# Nanobody design against a Pseudonocardia CBS domain

The target was a CBS domain-containing protein from Pseudonocardia, possibly just one domain of it.

Target sequence: MRIIGILDQKGRTVHAVSPEARVTEAVDVLCEAAVGAVLVRDEDGKIRGILSERDIVRAFRTRGAKLADATVADIMTRNVTTCRPNDTVAGAMAVMTRGRFRHLPVMDGSQLVGLVSIGDLVKHRVREMELETGVLRDIVIAKR

Starting nanobody, numbered sequentially along the chain: EVQLVESGGGLVQAGGSLRLSCVASGITISFNSMAWYRQPPGNERDWVATISGRYGTYADSVKGRFTVSRDNAKNTLYLQMNSLEPEDTATYYCWDYNNNIWGQGTLVTVSS

Predicted complex (target, then binder):
């Protein structure tokens, strides 16, 4: 299956914040939308980073209570790896595993079309394995 | 043929209120992240607010006074501006994060 197929199933909504937003506001978005990451874009249309729950936990270790005063730009993950709608799910999982990324923005040229998480891809892979197991069971039954 | 068109700007006294609208055509914005920016006369464009899903985030200078919202049935983004100050004088632009498309802007002038 291709990444576009994942977006068709999970939806294409991408939650985003400004790099100038306070971390506390980004936390509100993460919690209220029940997502693990938000995309960080600036007015020039470039992806500046991703802010994840893991980034917040890491930043709390170093900043403690001062985290409430920080901006998204202060703590976000820079150097964002992206994928394309026509990339394979298996390929994207391999990139995430090697690079230790949990989220990939999906880009079609300069257009942002979605955001996928490792959980999204694992859920798809488990679904595939369940279907494959059902097919093998049916073959065994038919041979009886 | 894809457009964002802002309206609702004008002259208002300090302490007053305005509601800006940004109507999208040629695209559907219901699931996009959308933002308002403003450019004060002679200055750079500043971030004002972002709506992501149903949740707004705000620059410190407008927090508590401005509210971003949208009406998906009308394909329209809003900015409710209350307790306006002369420093809010600017051209206000809407921006579609997903498609990287800007509106043409609407001028807001706040007199003292």
């Amino acid at each position: 299956m291709r990444i576009i197929g994942i977006l068709d199933q999970k939806g294409r909504t991408v939650h985003a914040v400004s790099p100038e937003a306070r971390v506390t506001e980004a936390v509100d978005v993460l919690c209220e939308a029940a997502v693990g990451a938000v995309l960080v874009r600036d007015e020039d249309g470039k992806i500046r980073g991703i802010l994840s729950e893991r980034d917040i936990v890491r930043a709390f270790r170093t900043r403690g209570a001062k985290l409430a005063d920080a901006t998204v730009a202060d703590i976000m993950t820079r150097n964002v790896t992206t994928c394309r709608p026509n990339d394979t799910v298996a390929g994207a999982m391999a990139v995430m595993t090697r690079g230790r990324f949990r989220h990939l923005p999906v880009m079609d040229g300069s257009q942002l079309v979605g955001l996928v998480s490792i959980g999204d891809l694992v859920k798809h892979r488990v679904r595939e394995m369940e279907l494959e197991t059902g097919v093998l069971r049916d073959i065994v039954i038919a041979k009886r | 043929e894809v457009q964002l068109v802002e309206s609702g700007g004008g002259l208002v006294q300090a302490g007053g209120s305005l509601r800006l609208s940004c109507v999208a055509s040629g695209i559907t914005i219901s699931f996009n992240s959308m933002a308002w920016y403003r450019q004060p006369p002679g200055n750079e464009r500043d971030w004002v607010a972002t709506i992501s899903g149903r949740y707004g985030t705000y620059a410190d200078s407008v927090k508590g006074r401005f509210t971003v919202s949208r009406d998906n049935a009308k394909n329209t983004l809003y900015l409710q501006m209350n307790s306006l100050e002369p420093e809010d004088t600017a051209t206000y632009y809407c921006w579609d994060y997903n498609n990287n498309i800007w509106g043409q802007g609407t001028l807001v002038t706040v007199s003292s």

All structures and binding outcomes described here were computed rather than measured.

## CDR3 and CDR1 at the target's strands and loops

Trial 1 made the edit W95Y in the nanobody's CDR3, where Trp95 lay against the target's Arg41, Asp42, Glu43 and Gly45. The variant was predicted to bind much more weakly and could not be placed reliably on the target. Tyrosine's smaller ring probably could not replace the broad surface of the indole.

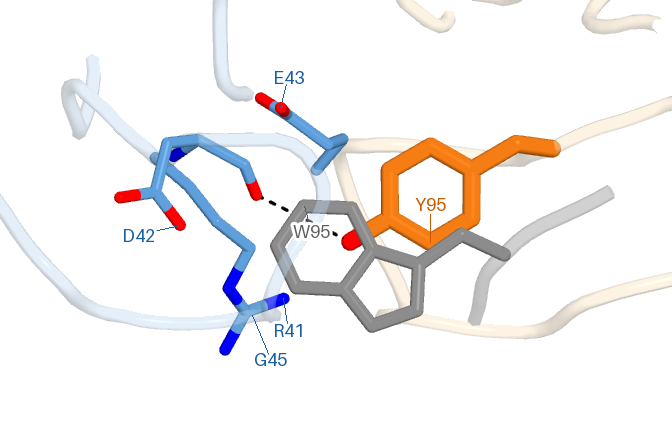
W95Y beside target Arg41, Asp42, Glu43 and Gly45, with the old side chain gray, the new one orange and target residues blue. These views use one predicted model apiece and draw its polar contacts as dashes; some don't hold up in repeat predictions, and the text doesn't count them.

Trial 2 introduced Y97D. Tyr97 rested on the target's Ala16 and Arg41, and its backbone hydrogen-bonded to Arg41. The edit was predicted to be very harmful, leaving no dependable binding arrangement. Although aspartate can pair with arginine, the ring's packing probably mattered more here.

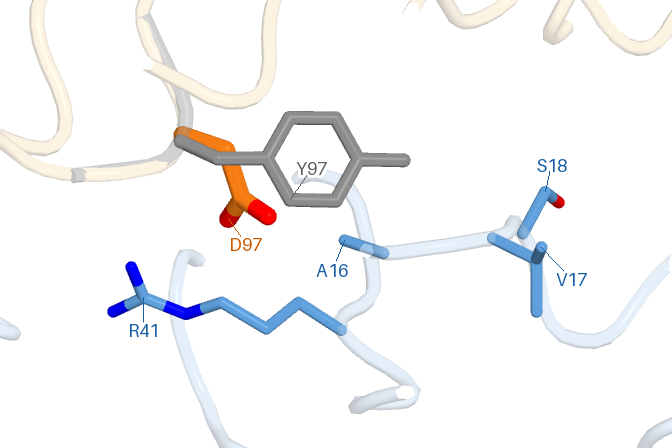
Y97D laid onto the earlier pose, near target Ala16, Val17, Ser18 and Arg41.

Trial 3 combined S33R+Y97R, replacing the same tyrosine along with CDR1's Ser33, which hydrogen-bonded to the target backbone at Val14 and Ala16. Together they were predicted to diminish binding greatly, and the complex became uncertain. Arg33 may have been too large, or Arg97 repelled by the target's Arg41; the two effects could not be separated.

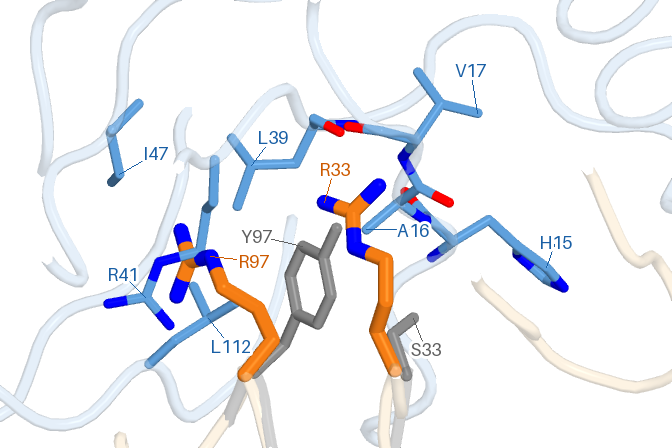
S33R+Y97R laid onto the earlier pose, near target residues including His15, Ala16 and Arg41.

Trial 4 tested N98F. Asn98 in CDR3 formed a backbone-to-backbone hydrogen bond with Leu112 in a target strand. Much weaker binding was predicted, with no trustworthy placement. The rigid phenyl ring may have fitted poorly beside the strand.

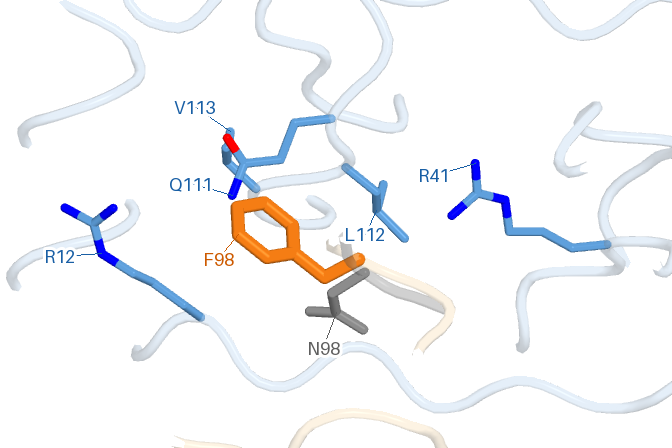
N98F laid onto the earlier pose, near target Arg12, Arg41, Gln111, Leu112 and Val113.

## CDR2 and CDR3, from the helix to the strands

Trial 5 made Y55V in CDR2. Tyr55 leaned on the target's Glu32 and Ala33 and hydrogen-bonded to the Glu32 backbone. This edit was predicted to boost binding, and the variant became the running best. Val55 gave up the hydrogen bond but sat against Asp28, Val29 and Glu32, suggesting that a compact nonpolar group suited this helix face.

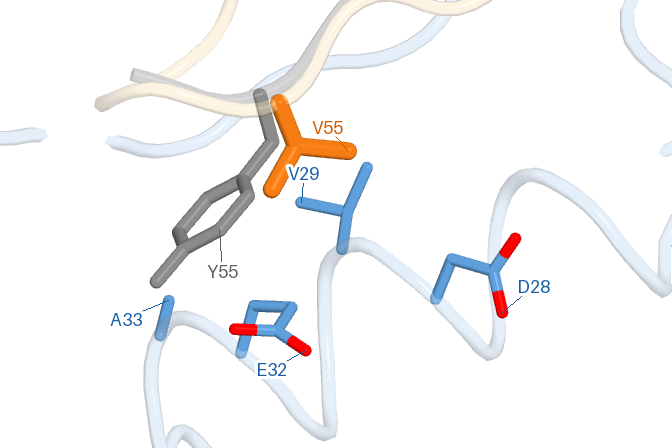
Y55V beside target Asp28, Val29, Glu32 and Ala33.

Trial 6 repeated Y97D, now with Val55 present, again removing the ring that lay on the target's Ala16 and Arg41. It was predicted to be very harmful relative to the running best, and no reliable complex emerged. The gain at the helix apparently could not offset losing this ring.

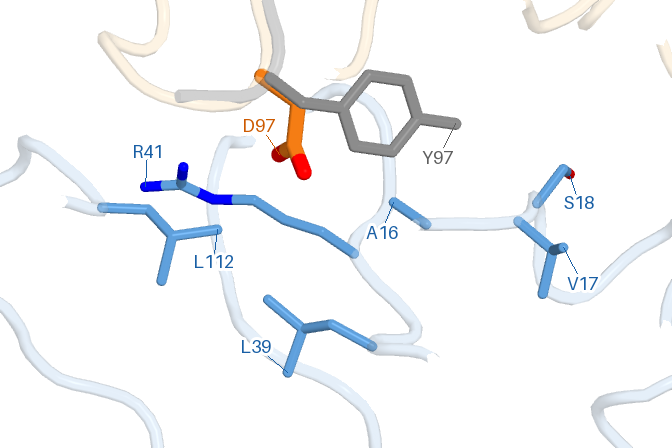
Y97D laid onto the earlier pose, near target residues including Ala16, Arg41 and Leu112.

Trial 7 introduced G53T in CDR2, where Gly53 only grazed the target's His15. The edit was predicted to be harmless but no help, and was not kept. Thr53 also just brushed His15, so the position probably had room to spare. Elsewhere, the nanobody's Tyr37 gained a hydrogen bond to the target's Glu43 backbone, while its Ser52 lost one to the Ala16 backbone.

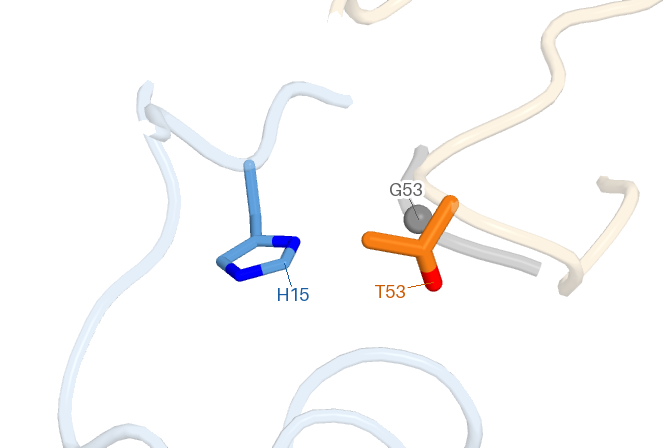
G53T beside target His15.

Trial 8 tested N99Q, lengthening a CDR3 residue that hydrogen-bonded to the target's Gln111. The variant was predicted to bind more tightly and became the running best. Gln99 preserved that bond, while Tyr97 gained contact with the target's Val17 and a hydrogen bond to the Ser18 backbone. The extra methylene may have let the loop settle more closely.

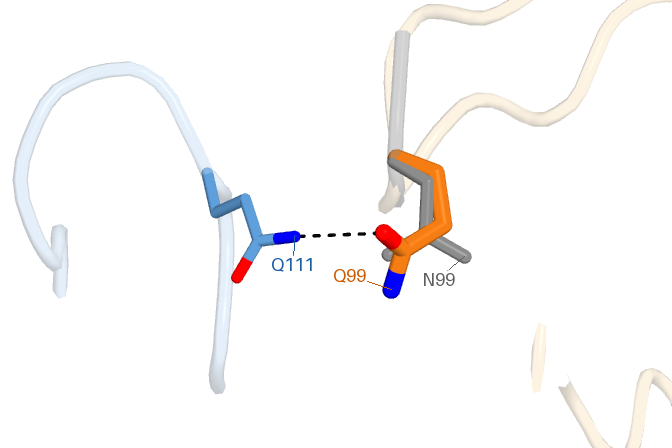
N99Q beside target Gln111.

Trial 9 made G56Y in CDR2, at a glycine in faint contact with the target's Glu25. Binding was predicted to diminish sharply. Tyr56 found no consistent partner on the target, so its contacts did not explain the loss. The loop may have needed a backbone shape that glycine adopts most easily.

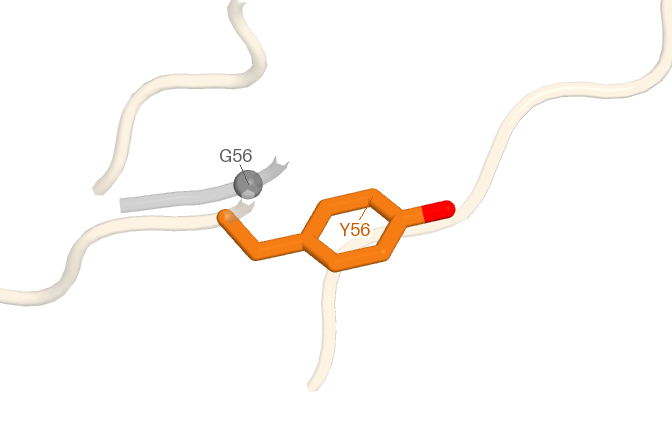
G56Y, with no target residue close enough to be drawn.

Trial 10 combined Y97W+Q99S. Tyr97 now touched the target's Ala16, Val17 and Arg41 and hydrogen-bonded to the Ser18 backbone, while Gln99 bonded to Gln111. The pair was predicted to be very harmful.

Trp97 reached Val14, Leu39 and Leu112 and kept Ala16 and Arg41, but lost Val17 and the Ser18 bond. Ser99 scarcely reached Gln111, and Asn98 lost its backbone bond to Leu112. Broader nonpolar contact apparently did not repay the missing hydrogen bonds, though neither edit could be blamed alone.

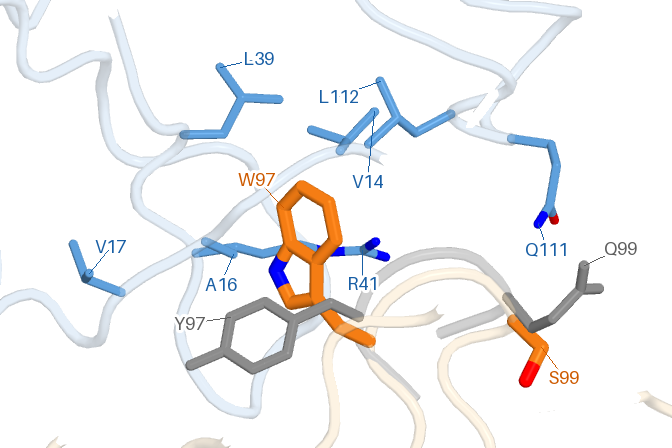
Y97W+Q99S near target residues including Val14, Ala16, Arg41, Gln111 and Leu112.

Trial 11 placed G53D at the glycine that grazed the target's His15. Predicted binding was essentially unchanged, and the running best stayed. Asp53 settled against His15, while the nanobody's Ser52 lost a hydrogen bond to that histidine, so the changes may have cancelled.

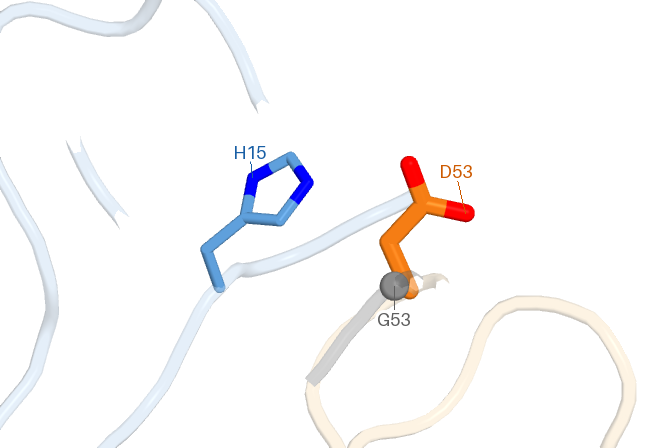
G53D beside target His15.

Trial 12 paired W95Q+Q99H. Trp95 lay on the target's Arg41 and Asp42, and Gln99 hydrogen-bonded to Gln111. This variant was predicted to bind more weakly. Gln95 only skimmed Asp42 and Glu43, and His99 hardly met Gln111. Tyr97 also lost its Val17 and Ser18 contacts, and Ser52 its His15 bond. Either edit, or both, may have loosened CDR3's seating.

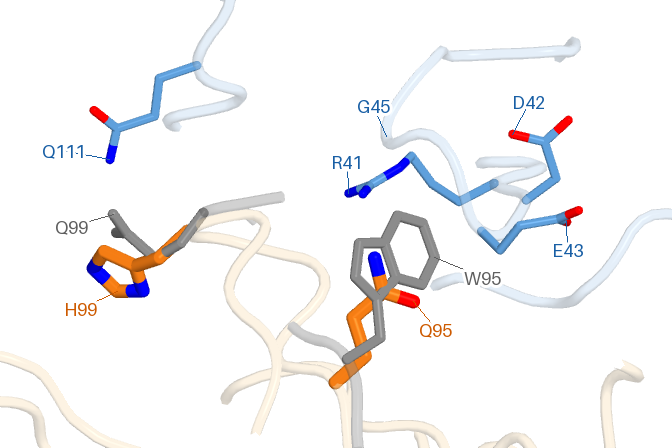
W95Q+Q99H near target Arg41, Asp42, Glu43, Gly45 and Gln111.

## Around target Val14 and the helix face

Trial 13 introduced S33F. The nanobody's Ser33 nestled against the target's Ala16 and hydrogen-bonded to the backbone at Val14 and Ala16. The edit was predicted to diminish binding severely, and the variant had no convincing placement. Phenylalanine lacks the hydroxyl and probably crowded the target backbone, as arginine may have done earlier.

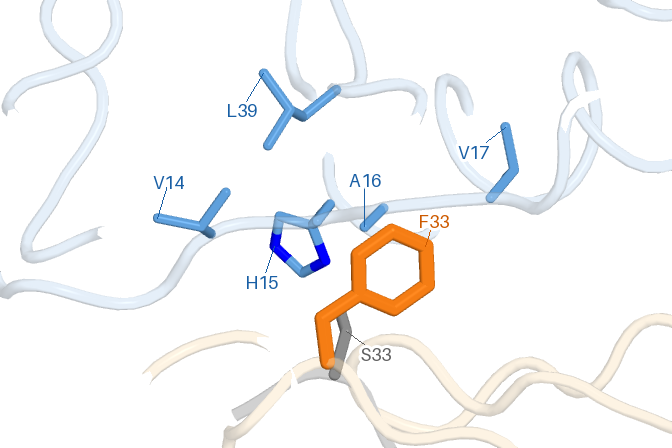
S33F laid onto the earlier pose, near target Val14, His15, Ala16, Val17 and Leu39.

Trial 14 combined F31N+N98L. Phe31 in CDR1 lightly touched the target's Thr13 and Val14, and Asn98 made its backbone bond to Leu112. The pair was predicted to be helpful, giving a new running best.

The Asn31 backbone hydrogen-bonded to Thr13. Leu98 fitted against Val14, Leu112 and Val113, and its backbone now bonded to Gln111. Flexible leucine may have suited this nonpolar patch where the rigid phenylalanine of trial 4 had not, but neither edit was tested alone.

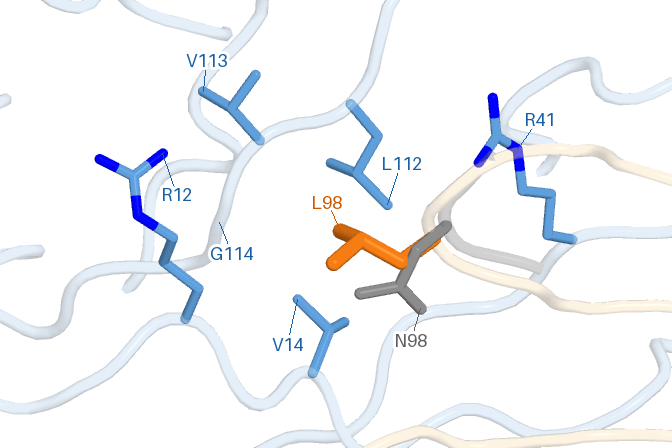
The N98L edit near target Arg12, Val14, Arg41, Leu112, Val113 and Gly114.

Trial 15 made V55Y, restoring the original residue where Val55 contacted the target's Asp28, Val29 and Glu32. The reversal was predicted to be harmful and was not kept. Tyr55 retained those contacts and added a hydrogen bond to Asp28, while the nanobody's Lys63 was no longer near the like-charged target Arg22. These changes did not explain the loss, but the outcome agreed with trial 5 in favoring valine.

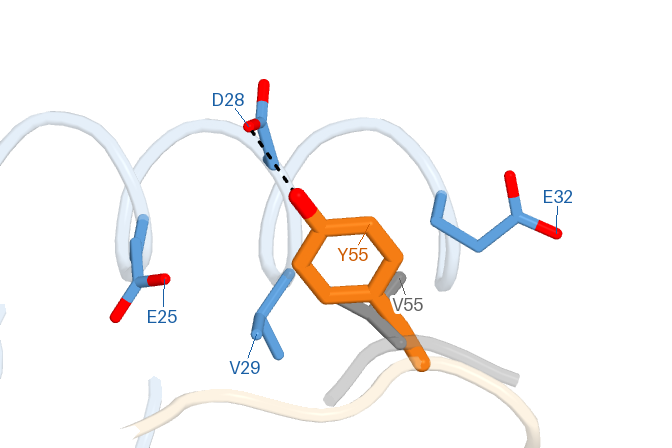
V55Y beside target Glu25, Asp28, Val29 and Glu32.

## The whole interface

The overall best came from trial 14 and carried F31N+Y55V+N98L+N99Q. It was predicted to bind much more tightly than the starting nanobody, with a confidently modelled interface.

Final sequence: EVQLVESGGGLVQAGGSLRLSCVASGITISNNSMAWYRQPPGNERDWVATISGRVGTYADSVKGRFTVSRDNAKNTLYLQMNSLEPEDTATYYCWDYLQNIWGQGTLVTVSS

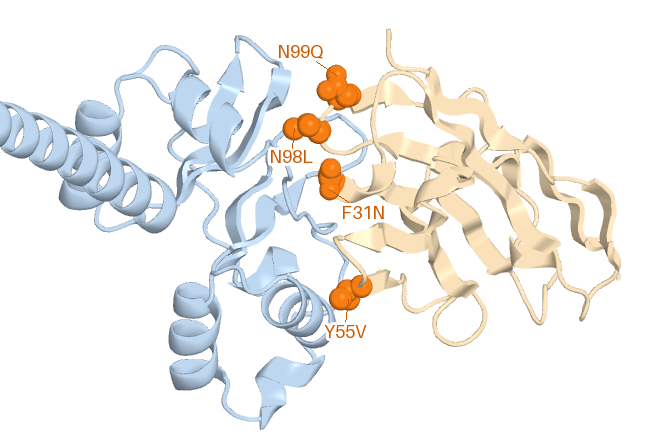
The final complex, with the target pale blue, the nanobody pale orange and side chains that differ from the start as orange spheres.

The predictions favored a CDR3 anchored by two particular aromatics: Trp95 over the target's Arg41 and Asp42, and Tyr97 lying on Ala16, Val17 and Arg41 while bonding to the Ser18 backbone. They also favored a small hydroxyl at position 33 for the target backbone, compact valine at 55 for the helix, and glycine at 56. Leu98 on the target's nonpolar patch and Asn31 were supported only as a pair. Glutamine was preferred at 99, although its Gln111 bond was not evident in the final complex.

Untested nanobody contacts completed the interface. Trp47 lay on the target's Ser18, Glu20 and Ala21, Tyr37 and Trp102 met Glu43, and Asp60 and Lys63 formed salt bridges with Arg22 and Glu25, respectively.

Position 53 accepted threonine or aspartate without predicted gain. The predictions argued against bulk at 33, tyrosine at 55 or 56, a smaller side chain at 95, charge at 97 and phenylalanine at 98.